# Editing a minibinder against a nicotinamide-nucleotide amidase

The target is a nicotinamide-nucleotide amidase from Planctomycetaceae, or possibly one domain of it. The binding site comprises an exposed β-strand, the loop leading into it and parts of the neighboring helices.

Target sequence: MTEIERQLATVAQQVAEALQKRGMKLVLTESCTGGLVASTLTAIPGISQYFCGSAVTYRDETKASWLQVSRSDLANPKIGAVSPHVAEQMCQGALAQTPEADLAGSTTGHLGPNAPAEFDGVVFVGIALRSGTSVTVQRRTVSKQAPAGWTLRNYRRYEAAILVLQAVLKALA

Starting minibinder, 78 residues: MEEEDFPAELSEEEYELLMRFIELALEEAREDGVSTEHWIIRRLAPGGLLVLDFVVEYNEDTGEATLRLLGFRVIRRR

Structure prediction before any mutation:
């Protein structure tokens, strides 16, 4: 198991323990990670008590139809799918569709390699608590190089998954 | 944004929550050693939106983190 795979498994275990400690249920919505965050969590025995699921809204239309993300925002060249506003709306949509969830995490990003230069490796991570009145979003930039044995795109999928789980863990602290 | 580092129309409760988020973002930057841009997005009834946009800048030489406000927007229906 590579270092990044170990890191992802470690933070996922920490999230599971934090959810159990708080008695909270998590829902996710993913785009660029393609379900990797959910897949990592479901490897943990007993997780079904704390993890509701993930909506992988890979295309603009699934963001709109599944999570009610604004079609005008998605089509707006100054906003688009990789933006803080869409990350916020993904969280809101996931909570709206998942009444039992206490916490939502979202991610949307461009992992390349052919992304526009200003967006290459840019990932937005959103966090919303059902008890809260705001959604918080971070803009992160993932690595520009991958270690031997990895494509850059696949390495960045793991990096983005770690970033989502780290944000979830901090929200549970 | 010399006149409004923070929104003037926030309730005391809202202001306190915003300040806690900012404090956590500063601590995160010190722990992680990276500068990060953040948004706080709140929906206002009946259809308004509050958006706070800021960067927490980490100084590798001092280990300190500082906040720089990039934008504040309040959109209201009336």
């Amino acid at each position: 198991m590579t270092e990044i795979e170990r890191q992802l498994a470690t933070v996922a275990q920490q999230v599971a323990e934090a959810l159990q400690k708080r008695g909270m249920k998590l829902v996710l919505t993913e785009s660029c990670t393609g379900g990797l965050v959910a897949s990592t969590l479901t490897a943990i025995p007993g997780i079904s008590q704390y993890f509701c699921g993930s909506a992988v809204t890979y295309r603009d239309e699934t963001k709109a139809s599944w999570l009610q993300v604004s079609r005008s925002d998605l089509a707006n060249p100054k906003i688009g799918a990789v933006s803080p506003h869409v990350a916020e709306q993904m969280c809101q949509g996931a909570l709206a569709q998942t009444p039992e969830a206490d916490l939502a995490g979202s991610t949307t990003g461009h992992l390349g390699p052919n992304a526009p230069a200003e967006f290459d490796g840019v990932v937005f991570v959103g966090i919303a608590l059902r008890s809260g009145t705001s959604v918080t979003v971070q803009r992160r930039t993932v690595s520009k190089q991958a270690p031997a044995g990895w494509t850059l795109r696949n390495y960045r999928r793991y990096e983005a998954a770690i970033l989502v789980l780290q944000a979830v863990l901090k929200a549970l602290a | 944004m010399e006149e409004e580092d923070f929104p003037a129309e926030l309730s005391e409760e809202e202001y306190e929550l915003l300040m806690r988020f900012i404090e956590l973002a500063l601590e995160e930057a010190r722990e992680d050693g990276v500068s990060t841009e953040h948004w706080i997005i709140r929906r206002l009834a009946p259809g308004g939106l509050l958006v706070l946009d800021f960067v927490v800048e980490y100084n590798e030489d001092t280990g300190e983190a500082t906040l720089r406000l990039l934008g504040f927007r309040v959109i209201r229906r009336r």

Nothing here is measured: all structures are predicted, and every binding outcome is inferred from them. In the starting model, the binder's first strand pairs with the target strand from Val135 to Arg139, and its first helix lies alongside. Each design is made from, and compared with, the best one so far, called the reference.

## p.Leu24Met

Binder Leu24, in the first helix, has no consistent contact with the target. Does p.Leu24Met leave binding intact?

Yes, predicted binding is essentially untouched, and the starting design remains the reference. Methionine only grazes target Lys170, probably too lightly to matter.

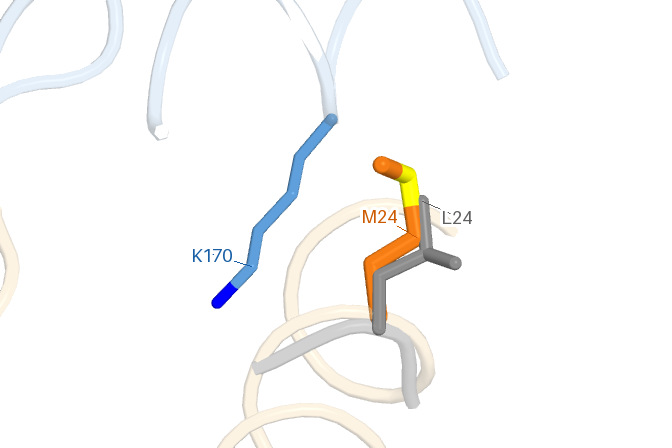
The p.Leu24Met edit beside target Lys170, with the old side chain gray, the new one orange and the target residue blue. The close-ups each come from a single predicted structure, whose polar contacts are dashed; the discussion ignores those that don't recur across predictions.

## p.Trp39Ser and p.Ile41Ser

In the binder's first strand, Trp39 rests against target Pro84, Phe124, Val137 and Arg139, and Ile41 against target His85 and Glu88. Their backbones hydrogen-bond to target Val137 and Val135, respectively. Is a design with p.Trp39Ser and p.Ile41Ser likely to gain or lose affinity?

It is predicted to lose a great deal, and both edits are dropped. No reliable bound arrangement emerges. Small, polar serines probably remove the nonpolar packing that supports the strand pairing, though neither edit can be singled out.

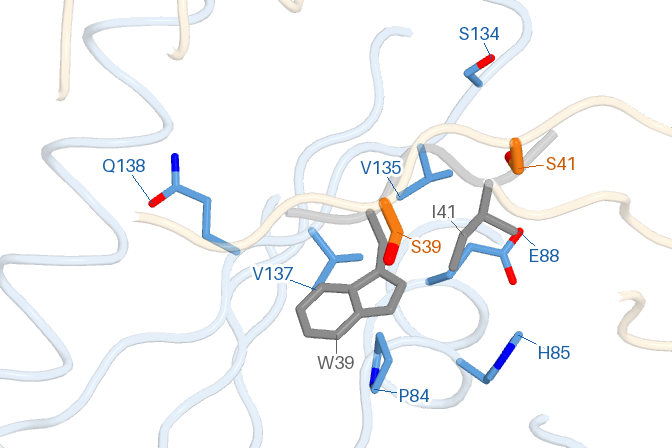
The p.Trp39Ser and p.Ile41Ser design laid onto the reference pose, with target Pro84, His85, Glu88, Val135 and Val137.

## p.His38Phe

Binder His38, in the first strand, lies against target Gln138. If only edits that improve binding are worth keeping, does p.His38Phe qualify?

It doesn't; predicted binding falls sharply. Phenylalanine still meets Gln138. Binder Glu13 and Glu14 gain contacts with the target loop from Ser131 to Thr133, while binder Glu28 stops packing against target Lys170. The larger, nonpolar ring may shift the helix, but these contacts do not clearly explain so large a loss.

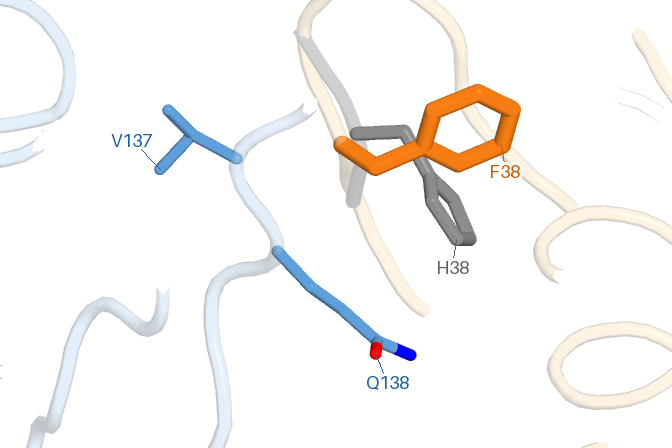
The p.His38Phe edit with target Val137 and Gln138.

## p.Ile41Asn

Binder Ile41 touches target His85 and Glu88 and pairs its backbone with target Val135. After p.Ile41Asn, does the binder hold the target more or less avidly?

Far less avidly, the prediction suggests, so isoleucine stays. The binder can no longer be placed with confidence. Asparagine offers the same backbone groups, so the likely cause is the loss of a nonpolar side chain.

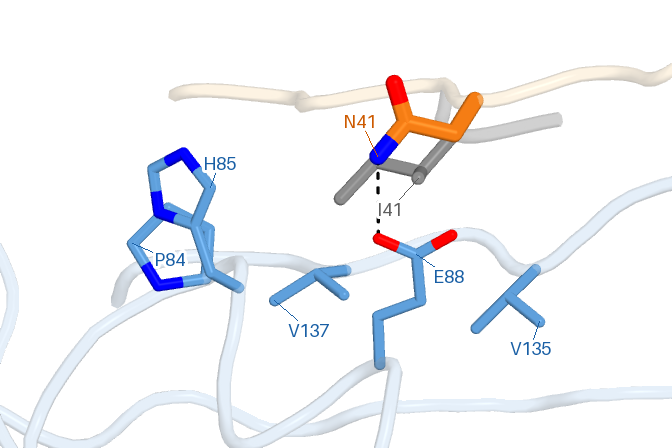
The p.Ile41Asn edit with target His85, Glu88 and Val135.

## p.Leu17Glu

Binder Leu17, in the first helix, makes no lasting target contact. Does p.Leu17Glu leave binding intact?

Yes, and it improves predicted binding, making this design the reference. Glutamate sits against target Thr133 and hydrogen-bonds to its side chain and backbone. A carboxylate can accept hydrogen bonds from this polar loop as leucine cannot, which plausibly explains the gain.

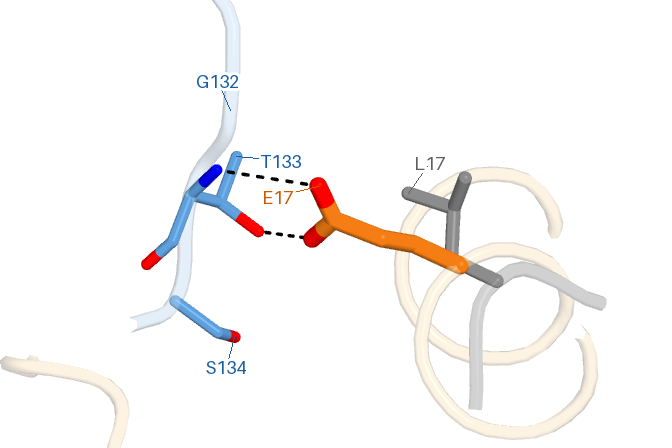
The p.Leu17Glu edit with target Gly132, Thr133 and Ser134.

## p.Phe21Trp

Binder Phe21, one helical turn further along, leans on target Thr136. Is p.Phe21Trp likely to raise or lower affinity?

Likely neither; computed affinity holds, and the reference keeps phenylalanine. Tryptophan retains Thr136, reaches target Ile127, Leu129 and Ala171, and hydrogen-bonds to target Ser134. Salt bridges also appear elsewhere on the helix. The contacts do not explain why this broader interface brings no clear gain.

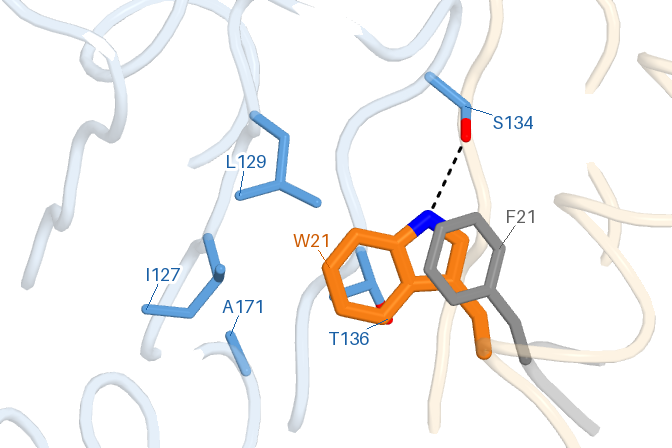
The p.Phe21Trp edit with target Ile127, Leu129, Ser134, Thr136 and Ala171.

## p.Glu28Asn and p.Thr36Lys

On the binder's helix, Glu28 hydrogen-bonds to target Gln138 and forms a salt bridge with target Lys170. On its first strand, Thr36 brushes target Gln138, Arg139 and Arg140. Do p.Glu28Asn and p.Thr36Lys together qualify as an improvement?

They don't; predicted binding goes down, and neither is kept. Binder Asn28 touches Lys170 without the salt bridge, which binder Glu31 now supplies, and binder Lys36 lies close to the positive Arg140 and Lys170. Removing an acid and adding a base probably suits this patch poorly, although the effects are not separated.

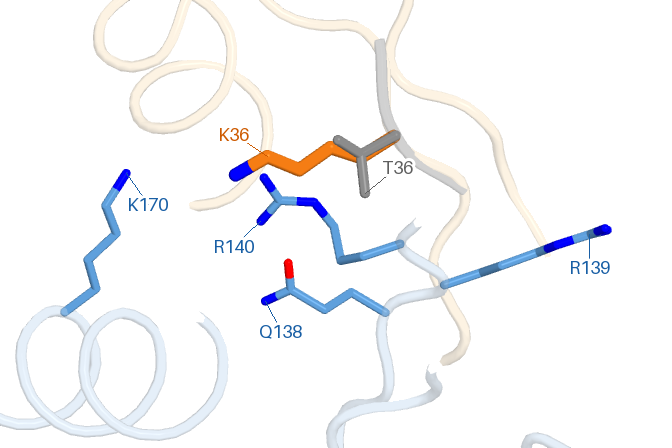
The p.Thr36Lys edit with target Gln138, Arg139, Arg140 and Lys170.

## p.Thr36Ile

Binder Thr36 only skims the target strand from Gln138 to Arg140. After p.Thr36Ile, does the binder attach more or less avidly?

Much less avidly, by prediction, and the edit is discarded. The model finds no convincing placement for the binder. Isoleucine's extra bulk may fit poorly here, but threonine's light contacts offer little explanation.

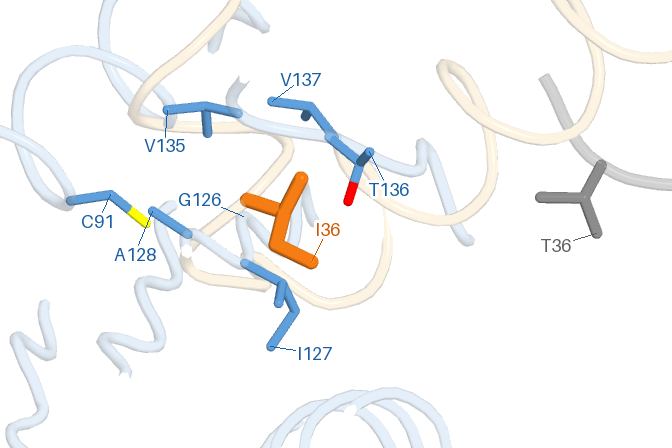
The p.Thr36Ile design laid onto the reference pose, with target Ile127, Val135, Thr136 and Val137.

## p.Arg43Met

Binder Arg43, in the first strand, forms a salt bridge with target Glu88 and lies against target Gln92. Does p.Arg43Met leave binding intact?

No, it severely impairs predicted binding, so arginine stays. Methionine makes only glancing contact with target Glu88, Gln92 and Thr133, and binder Ile41 loses target His85. The missing charge pair is the likely cause, since methionine is long but neutral.

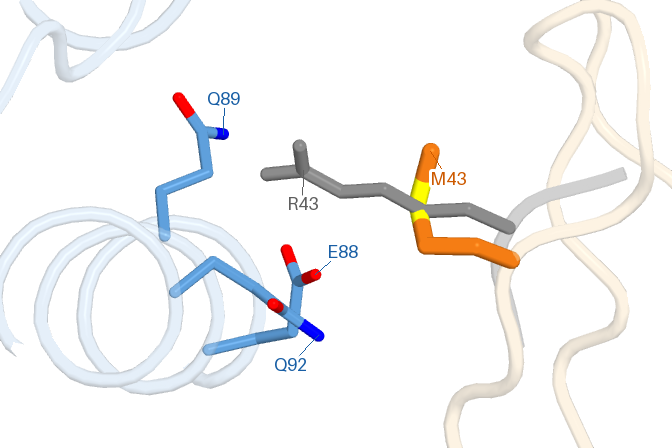
The p.Arg43Met edit with target Glu88, Gln89 and Gln92.

## p.Glu17Thr and p.Glu37Asp

Binder Glu17 hydrogen-bonds to target Thr133, while binder Glu37, in the first strand, pairs its backbone with target Arg139. Is a design with p.Glu17Thr and p.Glu37Asp likely to gain or lose affinity?

A large loss is predicted, and the reference stands. No dependable complex is modelled. Threonine may be too short to reach the loop, and aspartate generally suits strands poorly; either or both could be responsible.

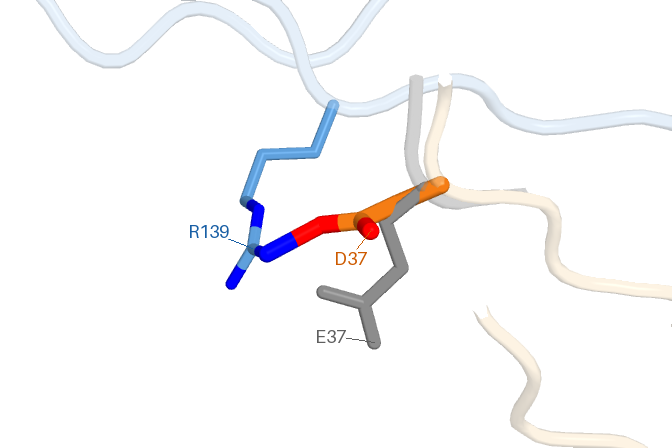
The p.Glu37Asp edit with target Arg139.

## p.Phe21Asn

The ring of binder Phe21 contacts target Thr136. If the budget covers only improvements, does p.Phe21Asn qualify?

It doesn't; predicted binding is flat, and the edit is not kept. Asparagine also rests on Thr136, suggesting that this contact does not require an aromatic ring.

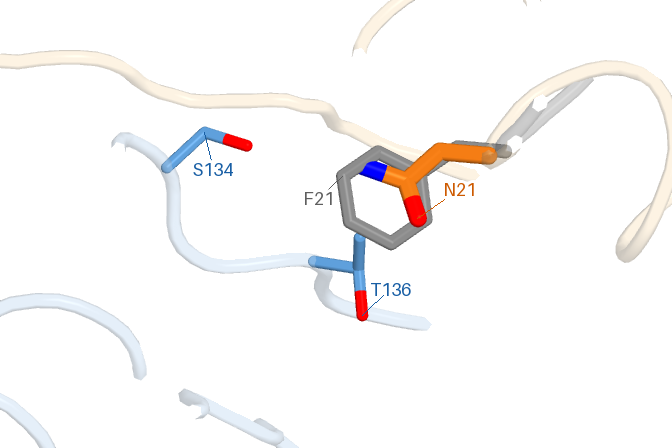
The p.Phe21Asn edit with target Ser134 and Thr136.

## p.Thr36Val

Binder Thr36 sits at the fringe of target Gln138, Arg139 and Arg140. After p.Thr36Val, is binding more or less avid?

Apparently neither; modelled binding looks unchanged, and threonine stays. Valine settles against Gln138 and Arg140. It nearly matches threonine in shape, so the hydroxyl seems dispensable, and the isoleucine result more likely reflects size than nonpolar character.

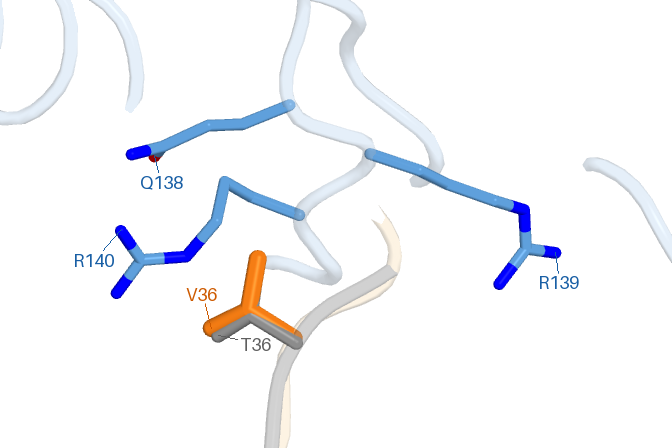
The p.Thr36Val edit with target Gln138, Arg139 and Arg140.

## p.Phe21Trp and p.Ile75Glu

Binder Phe21 meets target Thr136, and binder Ile75, in the third strand, just reaches target His85. Do p.Phe21Trp and p.Ile75Glu leave binding intact?

Yes, and they improve it in the prediction, so both enter the reference. Binder Trp21 again covers target Ile127, Leu129, Thr136 and Ala171 and hydrogen-bonds to target Ser134, while binder Glu75 hydrogen-bonds to His85. Binder Glu28 and Asp32 move their salt bridges from target Lys170 to target Arg140, and binder Glu31 pairs with Lys170.

Because tryptophan alone makes little difference, the polar partner for His85 probably tips the balance. Whether Glu75 would help without Trp21 is untested.

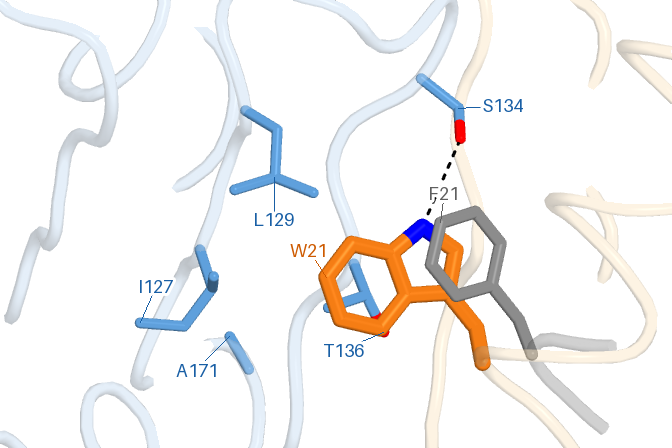
The p.Phe21Trp edit among target Ile127, Leu129, Ser134, Thr136 and Ala171.

## p.Ala25Val

Binder Ala25, in the first helix, has no regular target contact. Is p.Ala25Val likely to raise or lower affinity?

It is expected to lower it, so alanine stays. Valine finds no stable target contact either, but binder Glu17 and Trp21 lose their hydrogen bonds to target Ser134, as does binder Glu28 to target Gln138. The bulkier, branched side chain may nudge the helix out of position.

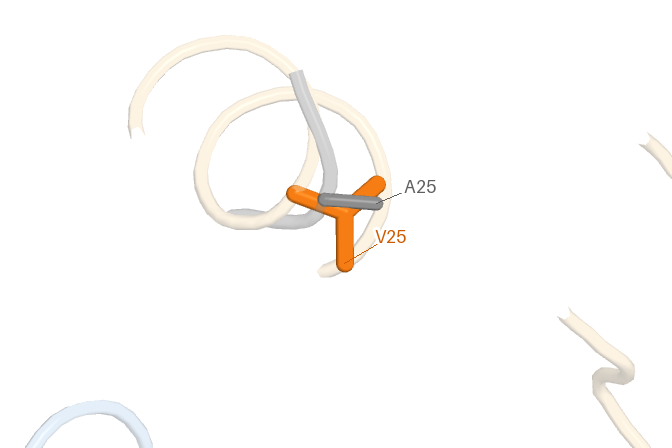
The p.Ala25Val edit, with no target residue near enough to draw.

## p.Glu17Gln and p.Ile41Val

Binder Glu17 touches target Gly132 and hydrogen-bonds to target Thr133 and Ser134. Binder Ile41 contacts target Glu88 and pairs with target Val135. Do p.Glu17Gln and p.Ile41Val qualify as an improvement?

They don't; predicted binding drops steeply, and both are set aside. Valine preserves isoleucine's contacts, whereas glutamine merely brushes the loop, and binder Trp21 and Arg42 lose contacts with Ser134. This hints that the carboxylate matters, but the smaller valine may also contribute.

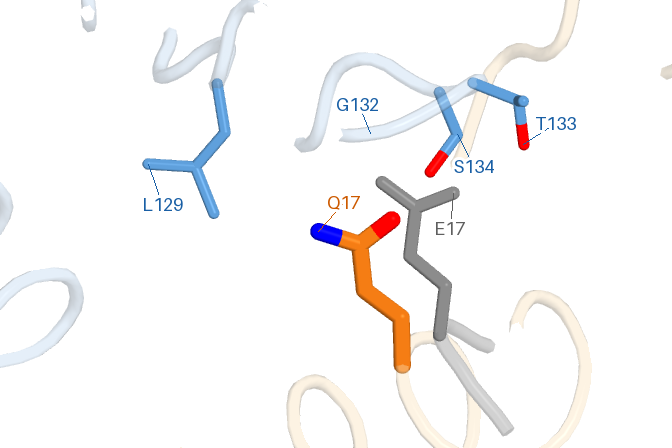
The p.Glu17Gln edit with target Leu129, Gly132, Thr133 and Ser134.

## p.Arg42Val and p.Arg78His

Binder Arg42, in the first strand, lies against target Thr133 and Ser134, while the binder's terminal Arg78 has no settled target contact. After p.Arg42Val and p.Arg78His, is binding more or less avid?

Apparently neither; computed binding looks unchanged, and the reference stands. Valine only skims those loop residues, histidine grazes target Ser70, Ser72 and Asp73, and binder Glu17 loses a hydrogen bond to Thr133. Neither arginine seems essential.

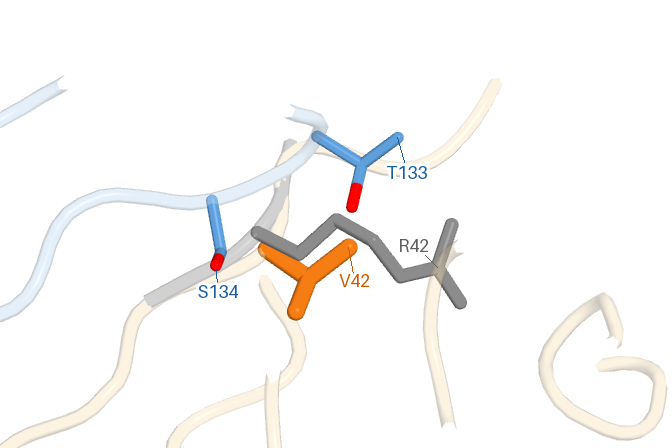
The p.Arg42Val edit with target Thr133 and Ser134.

## The overall best design

The best design carries p.Leu17Glu, p.Phe21Trp and p.Ile75Glu. It is predicted to bind far better than the starting design, with a confidently modelled interface.

Its sequence: MEEEDFPAELSEEEYEELMRWIELALEEAREDGVSTEHWIIRRLAPGGLLVLDFVVEYNEDTGEATLRLLGFRVERRR

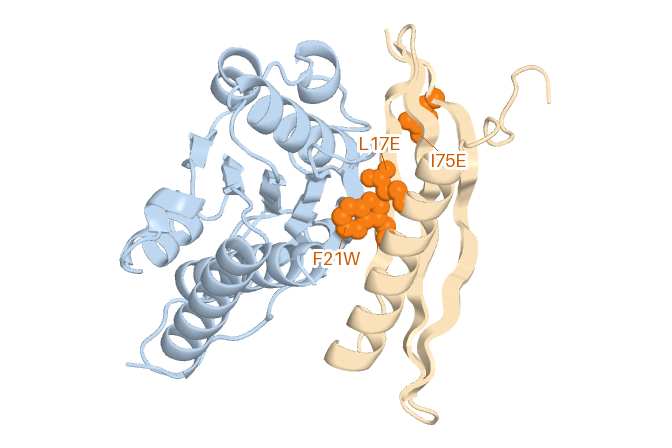
The whole final complex, with the target pale blue, the binder pale orange and the side chains that differ from the start as orange spheres.

## What does this target want from a binder?

The predictions favor a binder strand paired with target Val135 to Arg139, carrying nonpolar Ile41, positive Arg43 opposite target Glu88, and histidine over phenylalanine at position 38. Binder Trp39 packs broadly, though it is never edited alone.

Around that strand, they favor acidic binder residues: Glu17 at the target's Thr133 loop, Glu75 beside target His85, and probably Glu28, Glu31 and Asp32 facing target Arg140 and Lys170. Binder position 21 is tolerant, with tryptophan covering the most surface, and positions 42 and 78 also appear permissive.

On the binder, they disfavor a polar residue at 41, loss of the charge at 43, added bulk at 25, anything larger than threonine or valine at 36, and probably positive charge near the target's basic patch.